# Side-chain swaps in a nanobody against a Rhizobium GAD-like protein

The target was a GAD-like domain-containing protein from Rhizobium. Its site combined helices, strands and loops, with aliphatic and aromatic side chains lying among polar and charged ones.

Target sequence: MSAIPRRPLQEILDEFGPLKDGSTVSASQAEGYRGKLPDAMVDFWTEHGRGQWRDGLFWICDPEPVMPVVHALFAGDPEFDAARMVPFMRDAFGEVSLWHPKFKLITLKMNLGTVTTTDITTHVIEGVPPSMMIWR

The binder was a 118-residue nanobody with three binding loops, CDR1, CDR2 and CDR3.

Starting sequence: QVQLVQSGGGLVQAGGSLRLSCAASVRVSDLQIVGWYRQAPGKQRELVADIFLFGITDYADSGKGRFTISRDNAKNTVYLQMNRLKPEDTAVYYCHARLMFGGGDEAWGQGTQVTVSS

Structure prediction before any mutation:
Amino acid sequence: MSAIPRRPLQEILDEFGPLKDGSTVSASQAEGYRGKLPDAMVDFWTEHGRGQWRDGLFWICDPEPVMPVVHALFAGDPEFDAARMVPFMRDAFGEVSLWHPKFKLITLKMNLGTVTTTDITTHVIEGVPPSMMIWR
Amino acid sequence: QVQLVQSGGGLVQAGGSLRLSCAASVRVSDLQIVGWYRQAPGKQRELVADIFLFGITDYADSGKGRFTISRDNAKNTVYLQMNRLKPEDTAVYYCHARLMFGGGDEAWGQGTQVTVSS
């Protein structure tokens, strides 16, 4: 198959519509994450900003306010290089999506205190702060 | 309780193509990750391809350049297009999905045999 995909994330915009209750992201802000997040997400921020879908069910979030909390939470974990993890989304049920250049999509399940990678590896972590449940 | 129903496998000669389908009981846009795994006799199950939320794809080296994962939200279906098939691709192929919600609920398809004759 040689077809070039449409713009990244277009099918979720087709399904859910535009983001709501959010903010714009300048090109310079988004480009600061080049190499730390998938190019598709950096480009998405530049084009569509951040916000929520489906009445708060999904939030595409600014990583900066919670970055220190995420890094502290995973500091000392030899498998996850905390400095490389970038949180970028959360849902209404306390699941936080993070991107890692090696493990790709990482899910922090705050209600269980666990972390799951794309290869279905689960780790138990301690001290997930409640502030991540309201992160926007 | 996501249900995944697979189709599209079979016997094909080396160099041929097959498309595997995986129909979901929920909207595929509600799935955080959908992937294809395969297992040959006597071997461990291995990743073939993933498509993540937002359409980002990742491929194992064994199929890179020959295999393409895609999804059709209108049909609630994920596809694996396999081109230039080799006898080494002979395996049972499983689709796998993880929901965006519900504590990481996962589902596996029933498996589809792919046999590539030389």
């Amino acid at each position: 198959m040689s077809a070039i995909p449409r713009r990244p994330l277009q099918e979720i915009l087709d399904e859910f519509g535009p983001l709501k209750d959010g903010s714009t992201v300048s090109a310079s802000q988004a480009e600061g994450y080049r190499g730390k997040l998938p190019d598709a997400m950096v480009d998405f921020w530049t084009e569509h900003g951040r916000g929520q879908w489906r009445d708060g069910l999904f939030w595409i979030c600014d990583p900066e306010p919670v970055m220190p909390v995420v890094h502290a939470l995973f500091a000392g974990d030899p498998e996850f290089d905390a400095a490389r993890m970038v949180p970028f989304m959360r849902d209404a049920f306390g699941e936080v999506s993070l991107w890692h250049p090696k493990f790709k999509l990482i899910t922090l399940k705050m209600n269980l205190g666990t972390v799951t990678t794309t290869d279905i590896t689960t780790h138990v972590i301690e001290g997930v702060p409640p502030s991540m449940m309201i992160w926007r | 309780q996501v249900q995944l129903v697979q189709s599209g496998g079979g016997l094909v000669q080396a160099g041929g193509s097959l498309r595997l389908s995986c129909a979901a009981s929920v909207r595929v846009s509600d799935l955080q990750i959908v992937g294809w795994y395969r297992q040959a006799p006597g071997k461990q199950r291995e990743l073939v391809a993933d498509i993540f939320l937002f359409g980002i794809t990742d491929y194992a080296d064994s199929g890179k350049g020959r295999f393409t994962i895609s999804r059709d939200n209108a049909k609630n279906t994920v596809y694996l297009q396999m081109n230039r098939l080799k006898p080494e691709d002979t395996a049972v192929y499983y689709c796998h999905a993880r929901l965006m919600f519900g504590g990481g609920d996962e589902a596996w398809g029933q498996g589809t045999q792919v046999t590539v004759s030389s």

Residues are numbered sequentially along each chain, not by an antibody scheme. All structures and outcomes here were computed, and none was checked by experiment. Each step was compared with the baseline, the best design up to that point.

## 1. F101→L

The F101→L variant was predicted to engage the target about as strongly as the starting design did. Neither version settled into a reliable pose, so no contacts could explain the effect of this CDR3 swap. The starting design remained the baseline.

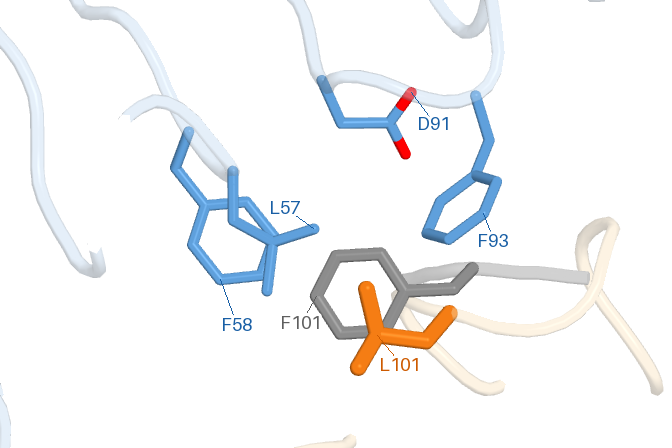
F101→L near target L57, F58, D91 and F93, with the old side chain gray, the new one orange and target residues blue. The close-ups each come from a single predicted structure, whose polar contacts are dashed; the text goes by what most predictions agree on, which may be fewer bonds.

## 2. D30→T

The D30→T variant was a better predicted binder than the baseline. A credible pose emerged, with T30 in CDR1 resting against the target's helical E15 and F16. Removing a negative charge beside E15 plausibly relieved repulsion. The swap was carried forward.

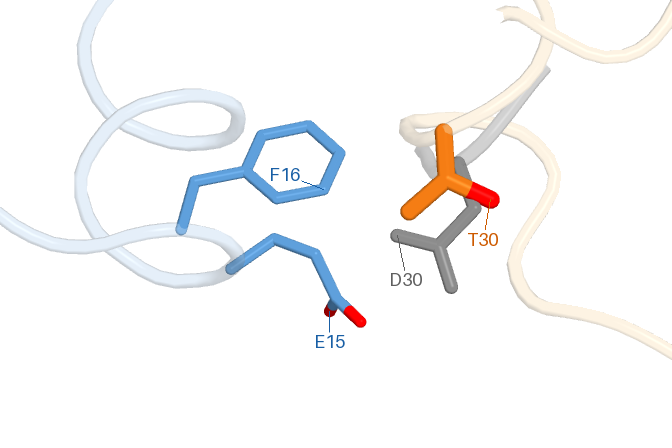
D30→T beside target E15 and F16, with the old binder laid onto the new pose.

## 3. T30→S

Carrying T30→S, the binder was expected to bind much like the baseline. Serine traded threonine's packing for a hydrogen bond to target E15, while binder I56 gained contact with target A40. Either small, neutral hydroxyl side chain seemed to suit this spot. T30 stayed.

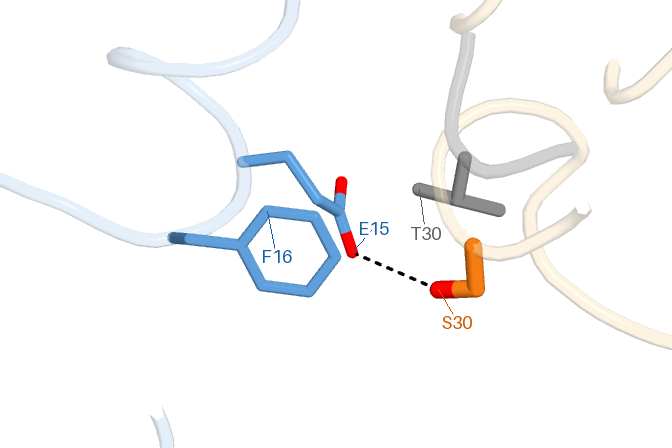
T30→S beside target E15 and F16.

## 4. R98→L

R98→L brought a predicted loss of affinity. In CDR3, R98 had formed a hydrogen bond to T107 on a target strand, and with leucine the pose became uncertain. The shorter, nonpolar side chain could not supply that bond, which may explain the loss. R98 was kept.

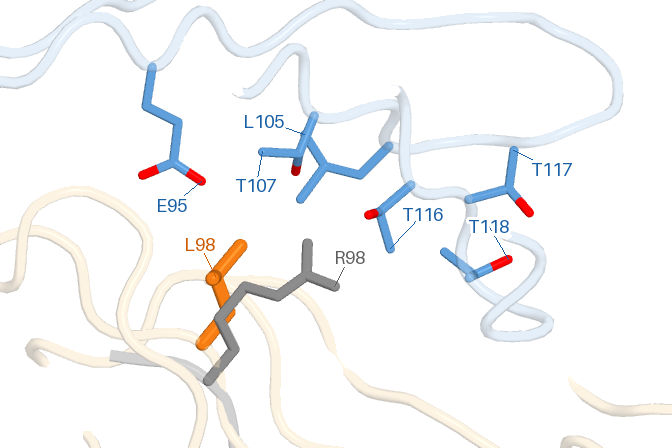
R98→L near target E95, L105, T107 and T118.

## 5. F54→Y

With F54→Y, recognition of the target was predicted to deteriorate sharply. F54 in CDR2 had nestled against the target's helical L9, I12 and M41, whereas the tyrosine variant had no dependable pose. Tyrosine adds only a hydroxyl, but this greasy patch probably offered it neither room nor a hydrogen-bond partner. The swap was dropped.

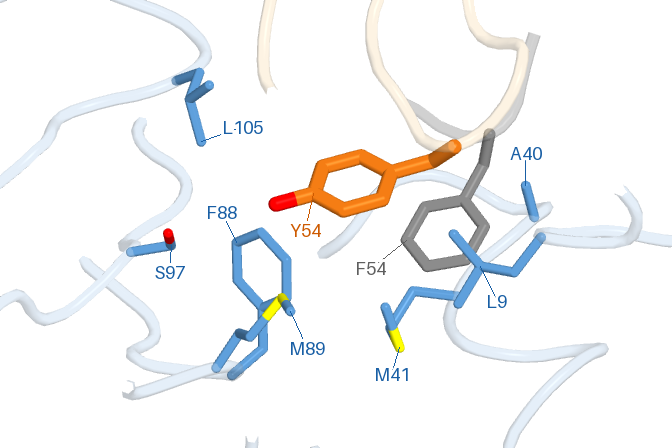
F54→Y among target L9, A40, M41 and F88.

## 6. I33→H + F101→L

When I33→H + F101→L was introduced into the baseline, modelled binding improved. In CDR1, I33 had touched target L105, while H33 lay against T118, a polar loop residue that may have suited histidine. In CDR3, F101 had contacted target F16, L57 and F58, and L101 retained F58. Binder D58 also stopped packing against target K104, and the backbone of binder G104 lost its hydrogen bond to target E95.

These thinner contacts did not readily explain the gain. Neither swap could take sole credit, since F101→L had been tested alone only in a design without a reliable pose. Both were carried forward.

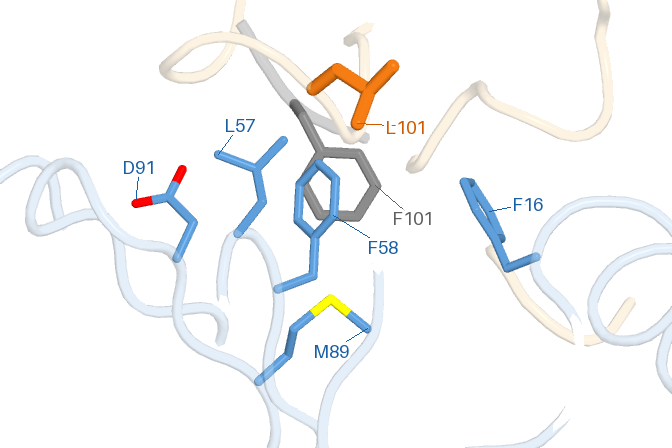
F101→L near target F16, L57, F58, M89 and D91.

## 7. Q32→L

The Q32→L variant was predicted to engage the target more strongly than the baseline did. Q32 in CDR1 had hydrogen-bonded to target S97 and leaned on L105. Leucine gave up the bond, kept L105 and added F88. Nonpolar contact with these strand residues was apparently worth more than a bond from an amide that had to shed water to make it. L32 joined the baseline.

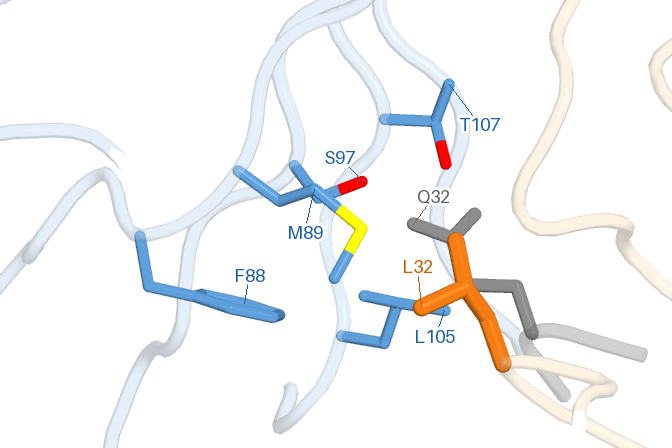
Q32→L among target F88, S97 and L105.

## 8. G103→A

The G103→A variant was about as good a predicted binder as the baseline. G103 in CDR3 had only grazed target F93, and alanine made fuller contact with it. The added methyl seemed tolerated but of little value, so G103 stayed.

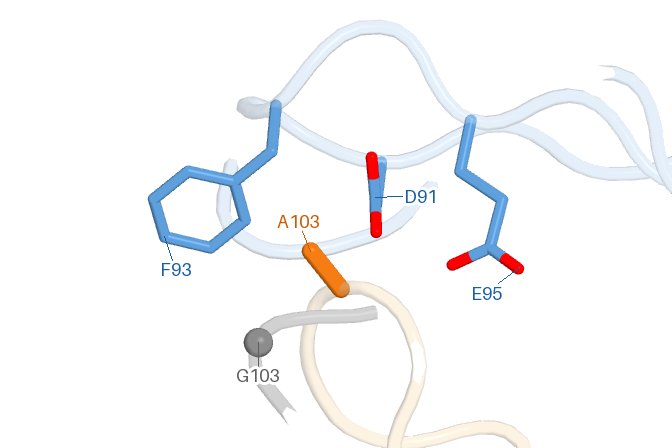
G103→A near target D91, F93 and E95.

## 9. H33→I + E106→D

Carrying H33→I + E106→D, the binder was expected to bind far worse than the baseline. H33 had by now been touching both target L105 and T118, and isoleucine kept only L105. Position 106 in CDR3 made no lasting target contact with either side chain.

Losing T118 was a plausible cause, consistent with step 6, but the shorter acid at 106 might also have altered the loop. The effects could not be separated, and both swaps were dropped.

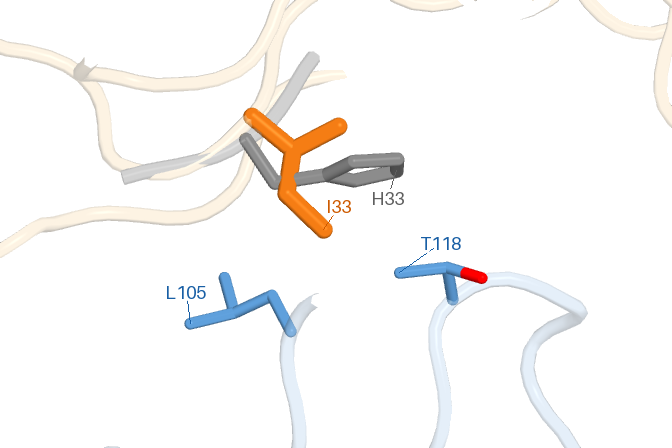
H33→I beside target L105 and T118.

## 10. D58→Y

D58→Y brought a large predicted loss of affinity. In this baseline, D58 in CDR2 formed a salt bridge with K104 on a target loop. Tyrosine lay against the lysine but offered no opposite charge. Binder H33 also lost target T118, and binder I56 lost target W99, suggesting that the disturbance spread beyond the charge pair. D58 was kept.

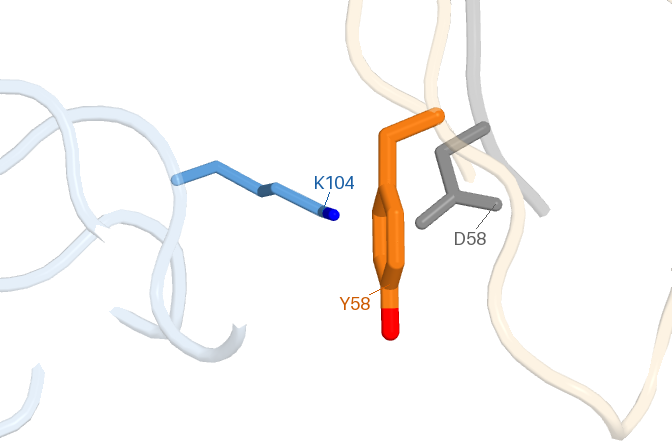
D58→Y beside target K104.

## 11. L32→W

With L32→W, recognition of the target was predicted to weaken. Tryptophan kept leucine's contacts with target F88 and L105 and also reached I12 and M89, while binder L101 shifted from target L57 to F16. Touching more residues did not mean fitting better: the bulky ring may have crowded a space that suited leucine. L32 stayed.

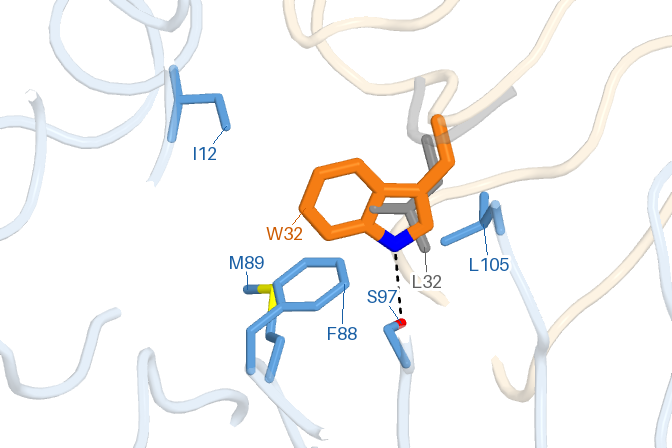
L32→W among target I12, F88, M89 and L105.

## 12. G102→A

When G102→A was introduced, modelled binding held roughly steady. In CDR3, glycine's backbone hydrogen bond to target D91 gave way to alanine's packing against L57 and F93. Binder L101 again moved from target L57 to F16. The gains and losses seemed to cancel, and G102 was retained.

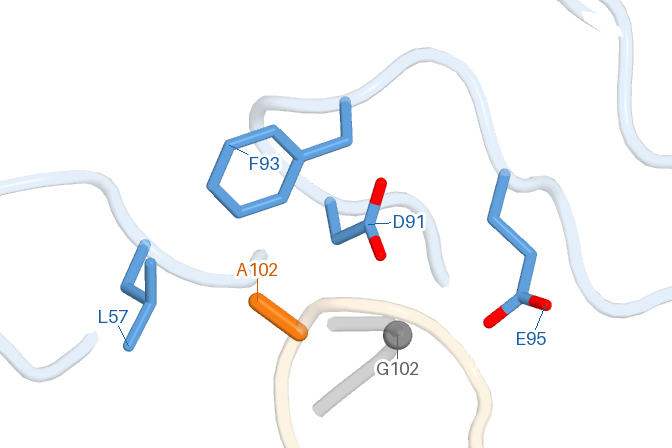
G102→A near target L57, D91 and F93.

## 13. H96→Y

The H96→Y variant was predicted to engage the target less strongly than the baseline did. H96, at the base of CDR3, had only brushed target I120, while tyrosine packed against it. That added contact did not explain the decline. H96 stayed.

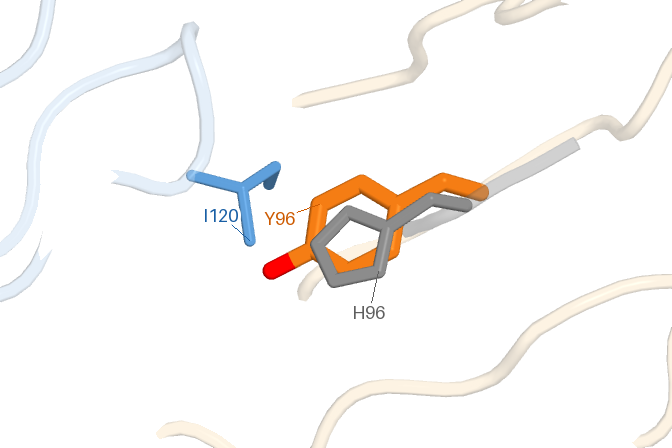
H96→Y beside target I120.

## 14. L53→V

The L53→V variant was a better predicted binder than the baseline. Both CDR2 side chains touched the target's helical L9 and I12, so the contact changes lay elsewhere. Binder framework residue Y37 gained target D119, binder L101 exchanged target L57 for F16, and binder M100 lost F16. The smaller valine may have let the whole nanobody seat more comfortably. It was carried forward.

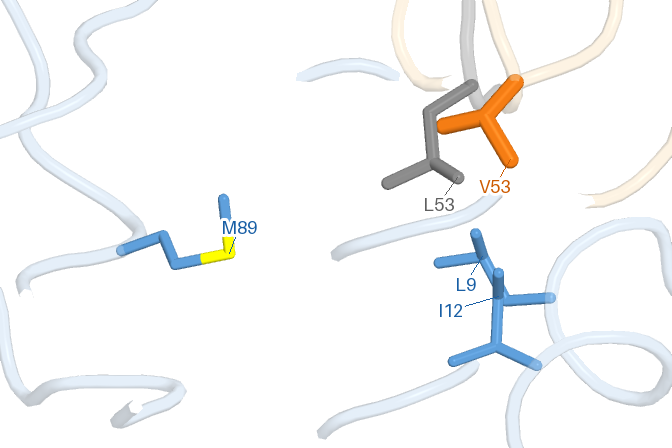
L53→V near target L9, I12 and M89.

## 15. D105→E

Carrying D105→E, the binder was expected to bind much like the baseline. Neither acid at this CDR3 position held a consistent target contact, so lengthening the side chain while keeping its charge probably changed little. D105 stayed.

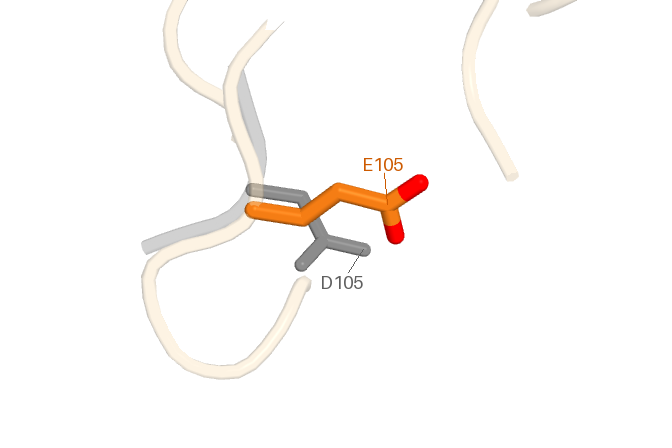
D105→E, with no target residue close enough to be drawn.

## The resulting design

The best design came from step 14 and carried D30→T + Q32→L + I33→H + L53→V + F101→L. It was predicted to bind far better than the start, with a confidently modelled interface.

Final sequence: QVQLVQSGGGLVQAGGSLRLSCAASVRVSTLLHVGWYRQAPGKQRELVADIFVFGITDYADSGKGRFTISRDNAKNTVYLQMNRLKPEDTAVYYCHARLMLGGGDEAWGQGTQVTVSS

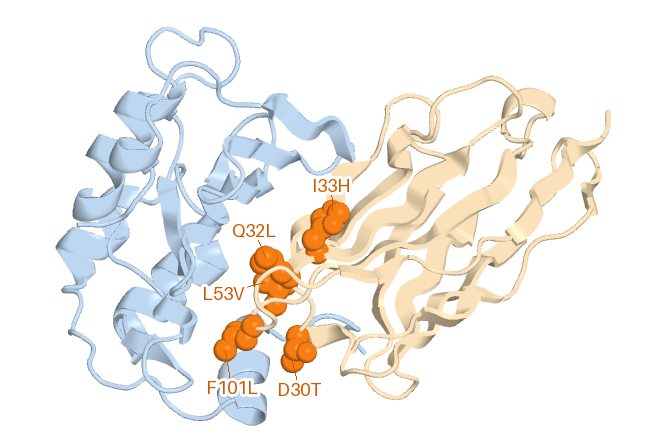
The whole final complex, with the target pale blue, the binder pale orange and side chains that differ from the start as orange spheres.

## What this target wants from a binder

The predictions favored a closely fitted hydrophobic core. On the binder, that meant leucine at 32 against target F88 and L105, compact valine at 53 against L9 and I12, and phenylalanine at 54 among L9, P38, A40, M41, F88 and W99. Binder F52, I56, M100 and L101 extended this surface, and framework Y37 and W108 covered target I120, though of these only position 101 was varied.

Around the core, the predictions favored a small, neutral threonine or serine at binder position 30 and aspartate at 58, which paired with target K104 in an earlier baseline. Histidine at 33, against target T118, was supported only by paired swaps. Arginine was preferred to leucine at 98, although it ended up near the like-charged target K109. Binder R27, never varied, formed salt bridges with target E11 and E15.

The predictions argued against aspartate at binder position 30, glutamine or tryptophan at 32, and tyrosine at 96 and especially at 54 or 58. Small changes at 102, 103 and 105 offered no clear benefit. Matching each spot's size and polarity appeared to matter more than adding contacts.